# Antibody recognition of a Lactobacillales transcription regulator

The target is a transcription regulator from Lactobacillales, or possibly one domain of it.

Target sequence: MNQQKRLLKIMEELKKKKSLSLRDIIELTNSSRDTARRDTIKLSDNNLVVRNYGGISLVNSFNKIDGYLDRTNNMTQIKKN

Starting antibody Fv, with heavy and light chains each numbered sequentially: VH: QVQLVQSGAEVKKPGSSVKVSCKASGGTLAIYIISWVRQAPGQGLEWMGWILSVLGAPNYAQKFQGRVIITADESSNTAYMELNSLKSEDTAVYYCAKSQNYSTDEYPKELVVALLIWGQGTMVTVSS VL: DIVLTQTPLSLPVSLGDQASISCRSSQSLVNSNGNNVLHWYLQKPGQSPKLLIYKASSRLSGVPDRFSGSGSGTDFTLKISRVEAEDLGVYFCSQSLQGVIFTFGAGTKLELK

A model of the two together, with the target as the first chain:
């Protein structure tokens, strides 16, 4: 499975669970620890994902990040028809 | 090595629509934050909206709400920007751009996003 | 809406001159981490904009050290210590304090006298 397919699979699961450990990602993508770590860095650099001490979290499920997704979603709702 | 290649120049009449494509190579567009920015001749830059299609619907600048539609097609690795009800003041170069997050590991962790990878631009001319 | 005001709008120089470009924000651009979410781009004639400096003062890889960004809060400056021909073009400041929502300054055209 190439990196692109792994990243999509990780994101689909992260949408459901809001947080994934590194072991969850290794199991999900059937990859090495090094590969899973590189995938998490790629997501945090390019997406609304943050790294933490055991894996990754989607920004709005982390509670420590001051409402980035809510601010973005609120802008969308404010701008609706 | 992500690259963004846009569709070619277009000439349109007032009241019509234009749809500009932005194809990504060297990465998976669906996980990228893609913004659309336009520049009227001799003018500055104007942000139009963004999409992160894997997470949900696009987001639009207030000025363009109701006229712009931003979409992405994962199978072709291509983003699209459609602008409706064109007017002469919509004559501009339209850019797609991929965001890069420059946040630190400090808490609370916040996004610090800049536009790192730009397409070559698509000239759209609206004239009667 | 956060408004960015750039001065000057046109900056005629000779090669080798020092250049200084100001960007003033209608609101503080400091986020809760203490970072200034202000960026600088250069657009050369006929080209797409290119990122030069992010977070007010961090040079992108490959950007010469003659470029330096400074300032905090509402007042920011881009300096070029010795202008070269490849530095000519339009410089834009930009903010993204609210994540992926951008506004831009009107631009400063760096051009030969």
């Amino acid at each position: 499975m190439n990196q692109q397919k792994r990243l999509l699979k990780i994101m689909e699961e992260l949408k459901k669970k809001k947080s994934l450990s590194l072991r969850d990602i290794i199991e999900l993508t059937n990859s090495s620890r090094d590969t899973a770590r590189r995938d998490t860095i790629k997501l945090s650099d390019n997406n609304l994902v943050v790294r933490n001490y055991g894996g990754i979290s989607l920004v709005n499920s982390f509670n420590k990040i001051d409402g980035y997704l809510d601010r973005t979603n609120n802008m969308t709702q404010i701008k609706k028809n | 090595q992500v690259q963004l290649v846009q569709s070619g120049a277009e000439v349109k009449k007032p009241g019509s629509s234009v749809k500009v494509s932005c194809k990504a190579s060297g990465g998976t567009l669906a996980i990228y934050i893609i913004s659309w920015v336009r520049q009227a001749p001799g003018q500055g830059l104007e942000w139009m909206g963004w999409i992160l299609s894997v997470l949900g619907a696009p987001n639009y600048a207030q000025k363009f709400q109701g006229r712009v539609i931003i979409t992405a097609d994962e199978s072709s690795n291509t983003a699209y920007m459609e602008l409706n009800s064109l007017k002469s003041e919509d004559t501009a170069v339209y850019y797609c751009a991929k965001s890069q997050n420059y946040s630190t590991d400090e808490y609370p962790k916040e996004l610090v996003v800049a536009l790192l990878i730009w397409g070559q631009g698509t000239m759209v001319t609206v004239s009667s | 809406d956060i408004v960015l005001t750039q001065t000057p709008l046109s900056l005629p120089v000779s090669l080798g001159d020092q250049a200084s470009i100001s960007c003033r924000s209608s609101q503080s651009l400091v986020n809760s981490n203490g970072n200034n979410v202000l960026h600088w781009y250069l657009q050369k004639p006929g080209q797409s904009p290119k990122l030069l400096i992010y977070k007010a003062s961090s040079r992108l890889s490959g950007v010469p050290d003659r470029f330096s960004g400074s300032g905090s809060g509402t007042d920011f400056t881009l300096k070029i210590s010795r202008v070269e021909a490849e530095d000519l073009g339009v410089y834009f400041c930009s903010q993204s304090l609210q994540g992926v929502i951008f506004t831009f300054g009107a631009g400063t055209k760096l051009e030969l006298k």

Nothing here is measured in a laboratory: the structures are computed, and each effect is judged from the predicted interface.

## Round 1: heavy N59W and E110F

Heavy N59W with E110F on the target: a probable impairment, predicted to be large. Neither N59 in CDR-H2 nor E110 in CDR-H3 holds a steady contact beforehand, and the variant cannot be placed reliably on the target. Large aromatics replacing polar residues may disturb the loops, but the contacts offer no explanation. The starting design remains the reference.

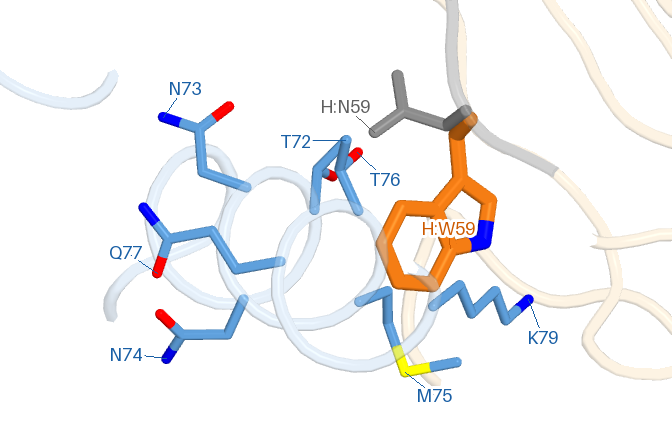
Heavy N59W, laid onto the reference pose near target T72 to Q77 and K79, with the old side chain gray, the new one orange and target residues blue. These views use one predicted model apiece and draw its polar contacts as dashes; the discussion ignores those that don't recur across predictions.

## Round 2: heavy K98N and Y107F

Heavy K98N with Y107F is flagged by the prediction as probably looser than the reference. In CDR-H3, heavy K98 hydrogen-bonds to target N46, while heavy Y107 grazes target R51 and Y53. The variant has no dependable pose. Asparagine may be too short to keep lysine's hydrogen bond, although the loss of the tyrosine hydroxyl could also matter. Both changes are dropped.

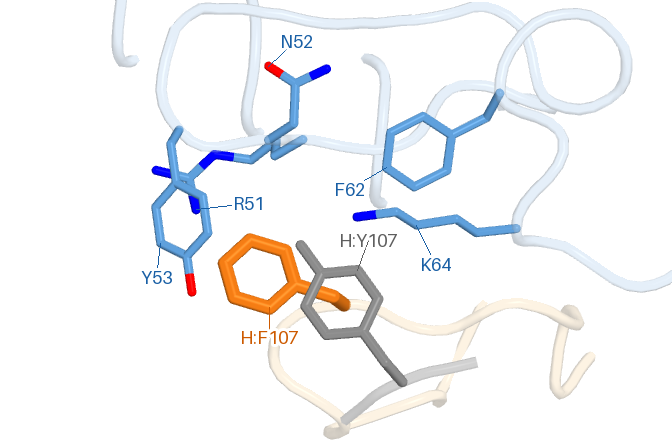
Heavy Y107F, laid onto the reference pose near target R51, N52 and Y53.

## Round 3: heavy T28N, I33T and P108E

In silico, the affinity of the heavy T28N, I33T and P108E variant is on par with the reference. Heavy 33 trades nonpolar contact with target L48 for a hydrogen bond to target N47, and heavy 28 eases away from target Q4 and L8. As the pose shifts, heavy E108 brushes target V50 and R51, and heavy L111 gains contact with V50. Gains and losses plausibly cancel, and the reference stands.

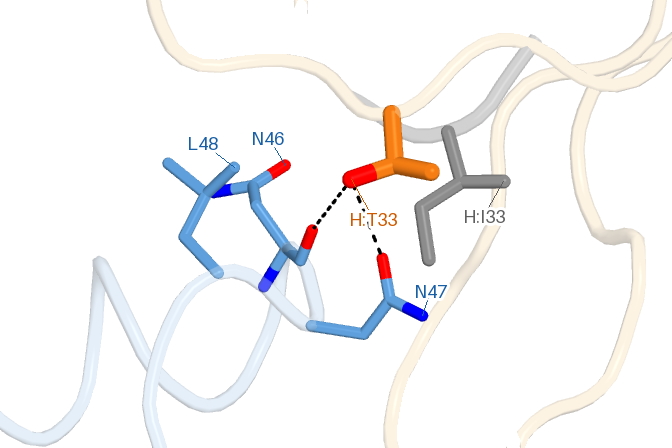
Heavy I33T beside target N46, N47 and L48.

## Round 4: heavy K109W, E110F and L111Y

Against the target, the heavy K109W, E110F and L111Y variant is predicted to perform far worse than the reference. Originally, heavy K109 rests against target V50 and heavy L111 against target L48; afterwards, no reliable pose emerges. Three consecutive aromatics may crowd or reshape CDR-H3. E110F also features in round 1, but neither round isolates it. Nothing is kept.

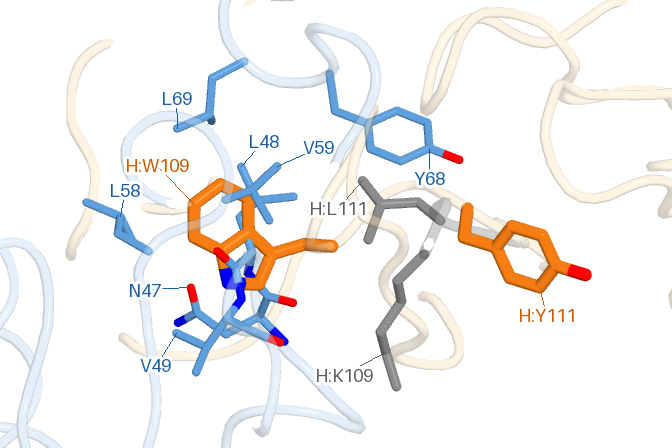
Heavy K109W and L111Y, laid onto the reference pose near target N47, L48, V49 and V59.

## Round 5: heavy L52H, L55N and L111R

For heavy L52H, L55N and L111R, the prediction is a probable impairment. Heavy 52 keeps its contact with target L48 but loses N47. Heavy 55, which as leucine lies against target M11, K15 and L58, now only skims L58 and N63.

In the shifted pose, heavy 111 leaves target L48, hydrogen-bonds to the N47 backbone and meets V59 and F62. Further contacts form elsewhere, but they apparently cannot repay replacing leucines with polar groups on a largely hydrophobic surface. The reference is retained.

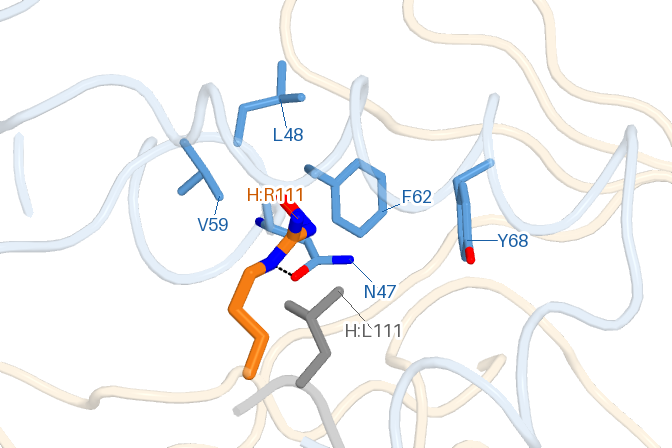
Heavy L111R among target N47, L48, V59, F62 and Y68.

## Round 6: heavy Y32L, T104D and L111K

Heavy Y32L, T104D and L111K are flagged as probably far looser than the reference in modelled binding. Beforehand, heavy Y32 leans on target N46, heavy L111 covers target L48, and heavy T104 has no steady partner. The variant's placement is too uncertain to read. A charged lysine beside target L48 is one possible cost, though the changes cannot be separated. All are discarded.

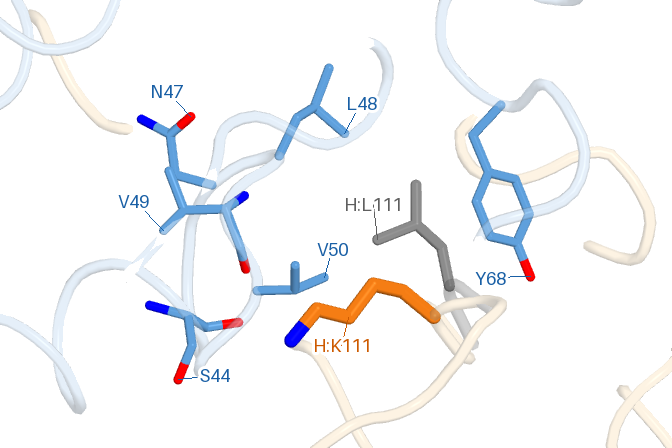
Heavy L111K, laid onto the reference pose near target N47, L48, V49 and V50.

## Round 7: heavy K109V and light N31H

In silico, affinity with heavy K109V and light N31H declines relative to the reference. The valine keeps lysine's contact with target V50, adds V59 and forms a backbone-to-backbone hydrogen bond with target N60. Light 31 in CDR-L1 has no steady contact in either form. The antibody adopts a different pose, so these local gains belong to another arrangement and do not explain the decline. Neither change is kept.

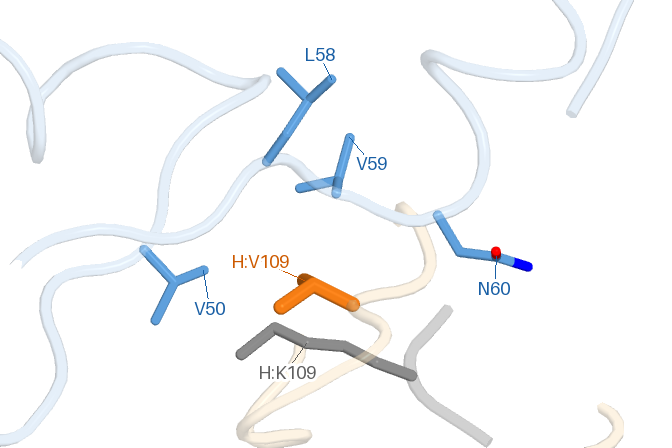
Heavy K109V near target V50, L58, V59 and N60, with the old binder laid onto the new pose.

## Round 8: heavy G56E and P108A

Against the target, the heavy G56E and P108A variant is expected to perform better than the reference. Heavy 56 in CDR-H2 has no steady partner before or after, and heavy 108 gains only a faint touch on target V50 and R51. The pose shifts, and heavy L55 loses target L58.

The contacts do not account for the gain. Replacing glycine and proline alters backbone freedom, so loop shape may be responsible. This variant becomes the reference.

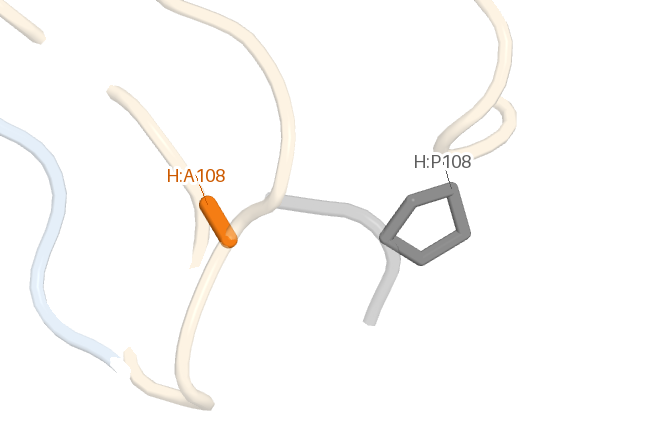
Heavy P108A, with the old binder laid onto the new pose and no target residue close enough to draw.

## Round 9: heavy A57S and P58T, light V37A

Heavy A57S and P58T with light V37A on the target: a probable improvement in computed binding. None of the original residues holds a steady contact. Now heavy T58 lies against target N74, hydrogen-bonding through backbone and side chain, and heavy S57 grazes target I78. Light A37 has no steady partner. The pose shifts, bringing heavy I51 onto target I78 and heavy L55 onto target L48 and L58.

Threonine offers a hydroxyl and a backbone NH that proline lacks, which suits an asparagine partner, but its contribution is not isolated. All three changes enter the reference.

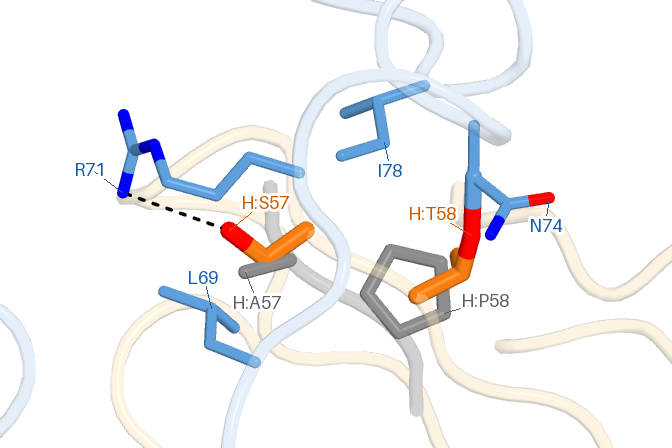
Heavy A57S and P58T near target L69, R71, N74 and I78.

## Round 10: heavy Y32L and L111N

The prediction flags heavy Y32L with L111N as probably tighter than the reference. Heavy 111 gives up nonpolar contact with target L48 and V59, and instead hydrogen-bonds to N47 and the V49 backbone. The smaller heavy L32 scarcely reaches target N46. In the shifted pose, heavy I33 and L52 meet target F62, and heavy I31 meets target M11. Heavy I31 and L52 lose their links to target N47, and heavy I51 leaves target I78.

A short, neutral amide may suit these polar groups better than the tyrosine, arginine or lysine tried at heavy 111. Y32L also appears in round 6, which shows how little a combined result says about one member. Both changes pass into the reference.

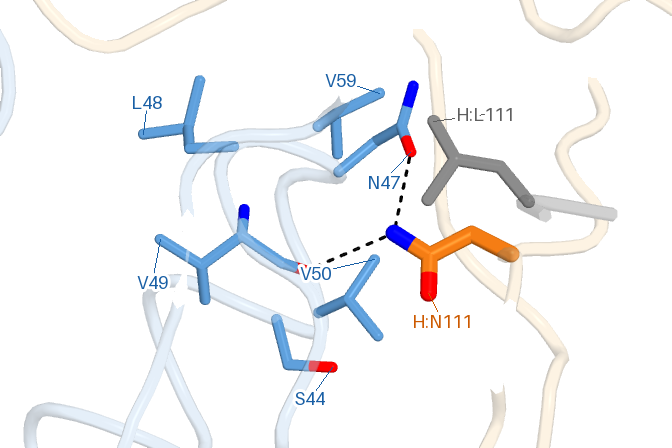
Heavy L111N beside target N47, L48, V49 and V59.

## Round 11: heavy S99V and light V100P

In silico, affinity with heavy S99V and light V100P is level with the reference. Before and after, heavy 99 only skirts target D45, N46 and N47, and light 100 in CDR-L3 just reaches N47. Heavy I31 gains a backbone hydrogen bond to target N46, while heavy V54 loses target L8. Such a small exchange fits the even result, and neither change is adopted.

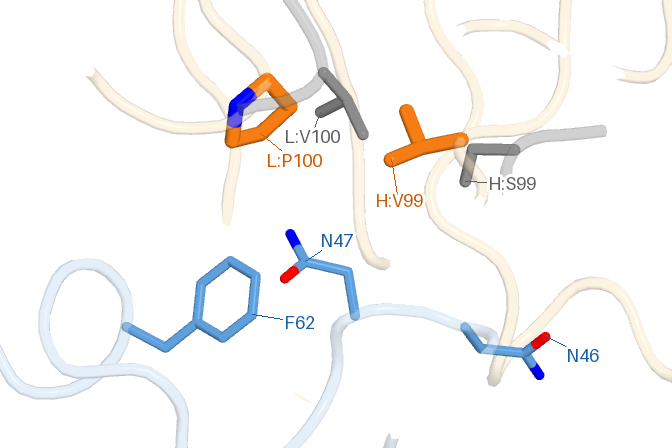
Heavy S99V and light V100P near target N46, N47 and F62.

## Round 12: heavy A108P and light V100P

Against the target, the heavy A108P and light V100P variant is predicted to perform on par with the reference. The pose shifts, and the restored heavy proline sits against target V50, which alanine only brushes. Light 100 stays at the fringe of target N47. Closer contact with V50 brings no evident gain in this pairing, so the reference is unchanged.

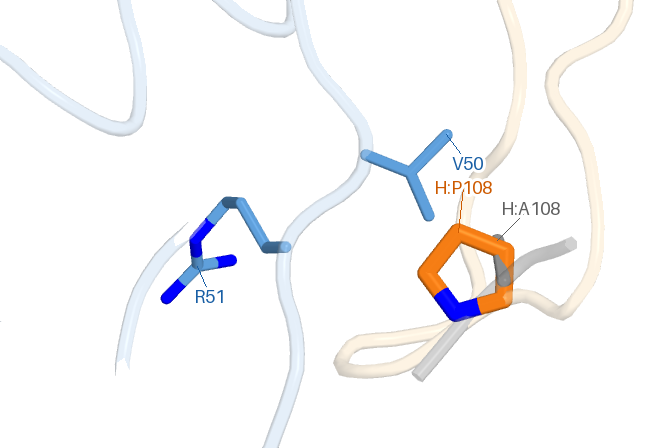
Heavy A108P beside target V50 and R51.

## Round 13: heavy E56G, S99V and A108P

For heavy E56G, S99V and A108P, the prediction is a probable improvement. Heavy E56 by now forms a salt bridge with target K15, which glycine removes. Heavy P108 settles against target V50, and heavy 99 still skirts target D45 to N47. Heavy I31 gains target L48 and a backbone hydrogen bond to N46, while heavy V54 loses target L8.

S99V and A108P each give an even result alongside light V100P, so the gain may come from glycine's flexibility, from the combination or from leaving light V100 intact. The salt bridge appears dispensable, perhaps because pairing charges costs them their hydration. This variant becomes the reference.

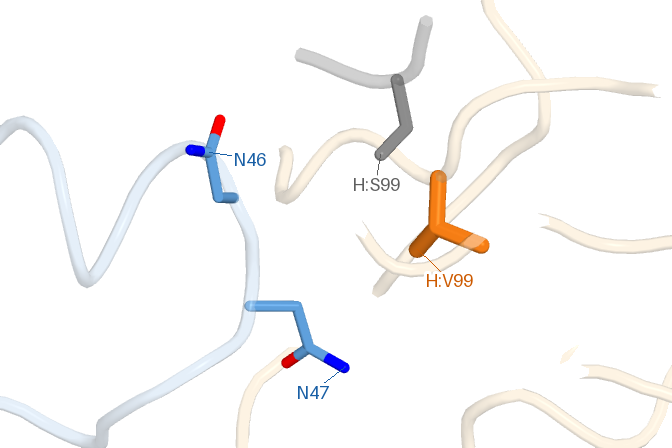
Heavy S99V beside target N46 and N47.

## Round 14: heavy P108S and V113I

Heavy P108S with V113I is flagged as probably far looser than the reference in predicted binding. Serine only grazes target V50 and R51, whereas proline fits against V50. Heavy 113 contacts target N47 in either form.

Alanine at heavy 108 is tolerated earlier with equally faint contact, so lost packing hardly explains so large a drop. Serine's polarity, altered loop shape or crowding by isoleucine may contribute. Both changes are rejected.

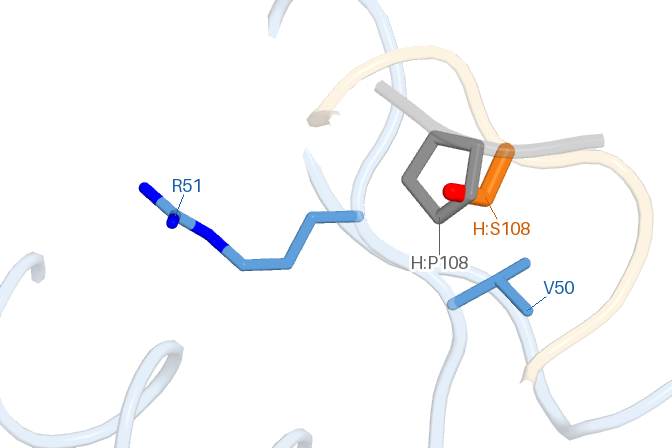
Heavy P108S beside target V50 and R51.

## Round 15: heavy Q100E, Y102L and N111S

In silico, the affinity of the heavy Q100E, Y102L and N111S variant falls below that of the reference. Heavy Q100 hydrogen-bonds to the backbone of target D45; glutamate loses that bond and puts like charges close together. Heavy S111 keeps the bond to target N47 but not to the V49 backbone, probably because it is shorter. Heavy 102 has no steady contact either way.

Elsewhere, heavy V54 and Y107 gain target L8 and R51 respectively, and heavy I31 loses target L48. Repulsion and lost hydrogen bonds plausibly outweigh the gains, and the reference holds.

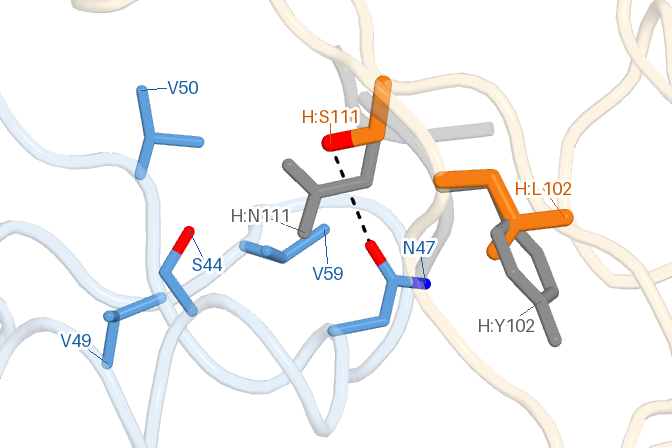
Heavy N111S and Y102L, with target S44, N47, V49, V50 and V59.

## The final design and what the target favors

The best design is the round 13 variant, predicted to bind far better than the start, with a confidently modelled interface. It carries heavy Y32L, A57S, P58T, S99V and L111N, plus light V37A. Heavy G56 and P108 are back to their starting identities.

Final sequence: VH: QVQLVQSGAEVKKPGSSVKVSCKASGGTLAILIISWVRQAPGQGLEWMGWILSVLGSTNYAQKFQGRVIITADESSNTAYMELNSLKSEDTAVYYCAKVQNYSTDEYPKENVVALLIWGQGTMVTVSS VL: DIVLTQTPLSLPVSLGDQASISCRSSQSLVNSNGNNALHWYLQKPGQSPKLLIYKASSRLSGVPDRFSGSGSGTDFTLKISRVEAEDLGVYFCSQSLQGVIFTFGAGTKLELK

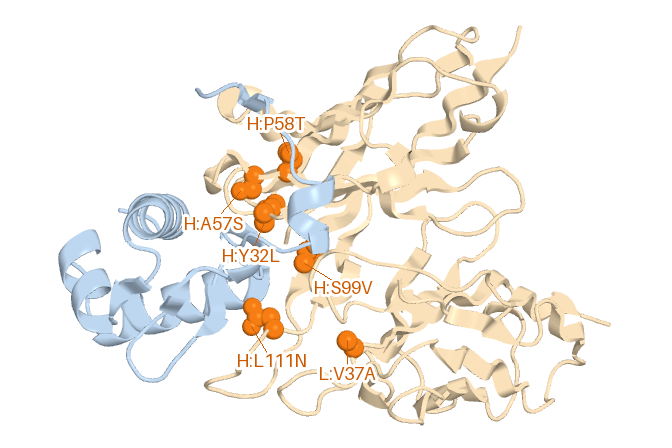
The whole final complex, with the target pale blue, the binder pale orange and side chains that differ from the start as orange spheres.

The predictions favor hydrophobic side chains at heavy I31, I33, W50, L52, V54 and L55, which together cover target L7, L8, M11, L48 and F62. Heavy T28 adds hydrogen bonding to target Q4, and light D1 and Q98 meet target Y68. The contact between heavy T58 and target N74 does not persist in the final model.

Along target S44 to V49, they favor hydrogen-bond donors of suitable reach: heavy K98 to target N46, heavy Q100 and N101 to the backbone around target D45, and heavy N111 to target N47 and V49. Compact, nonpolar heavy P108 and V113 fit against target V50 and N47. Heavy Y107 lies on target N52 and Y53, and heavy E106 pairs with target R37.

Because the changes come in groups, the warnings are inferences. The predictions disfavor added aromatic bulk at heavy 109 to 111, positive charge at heavy 111, polar replacements for heavy L52 and L55, shortening heavy K98, combining heavy P108S with V113I, and placing an acid beside target D45.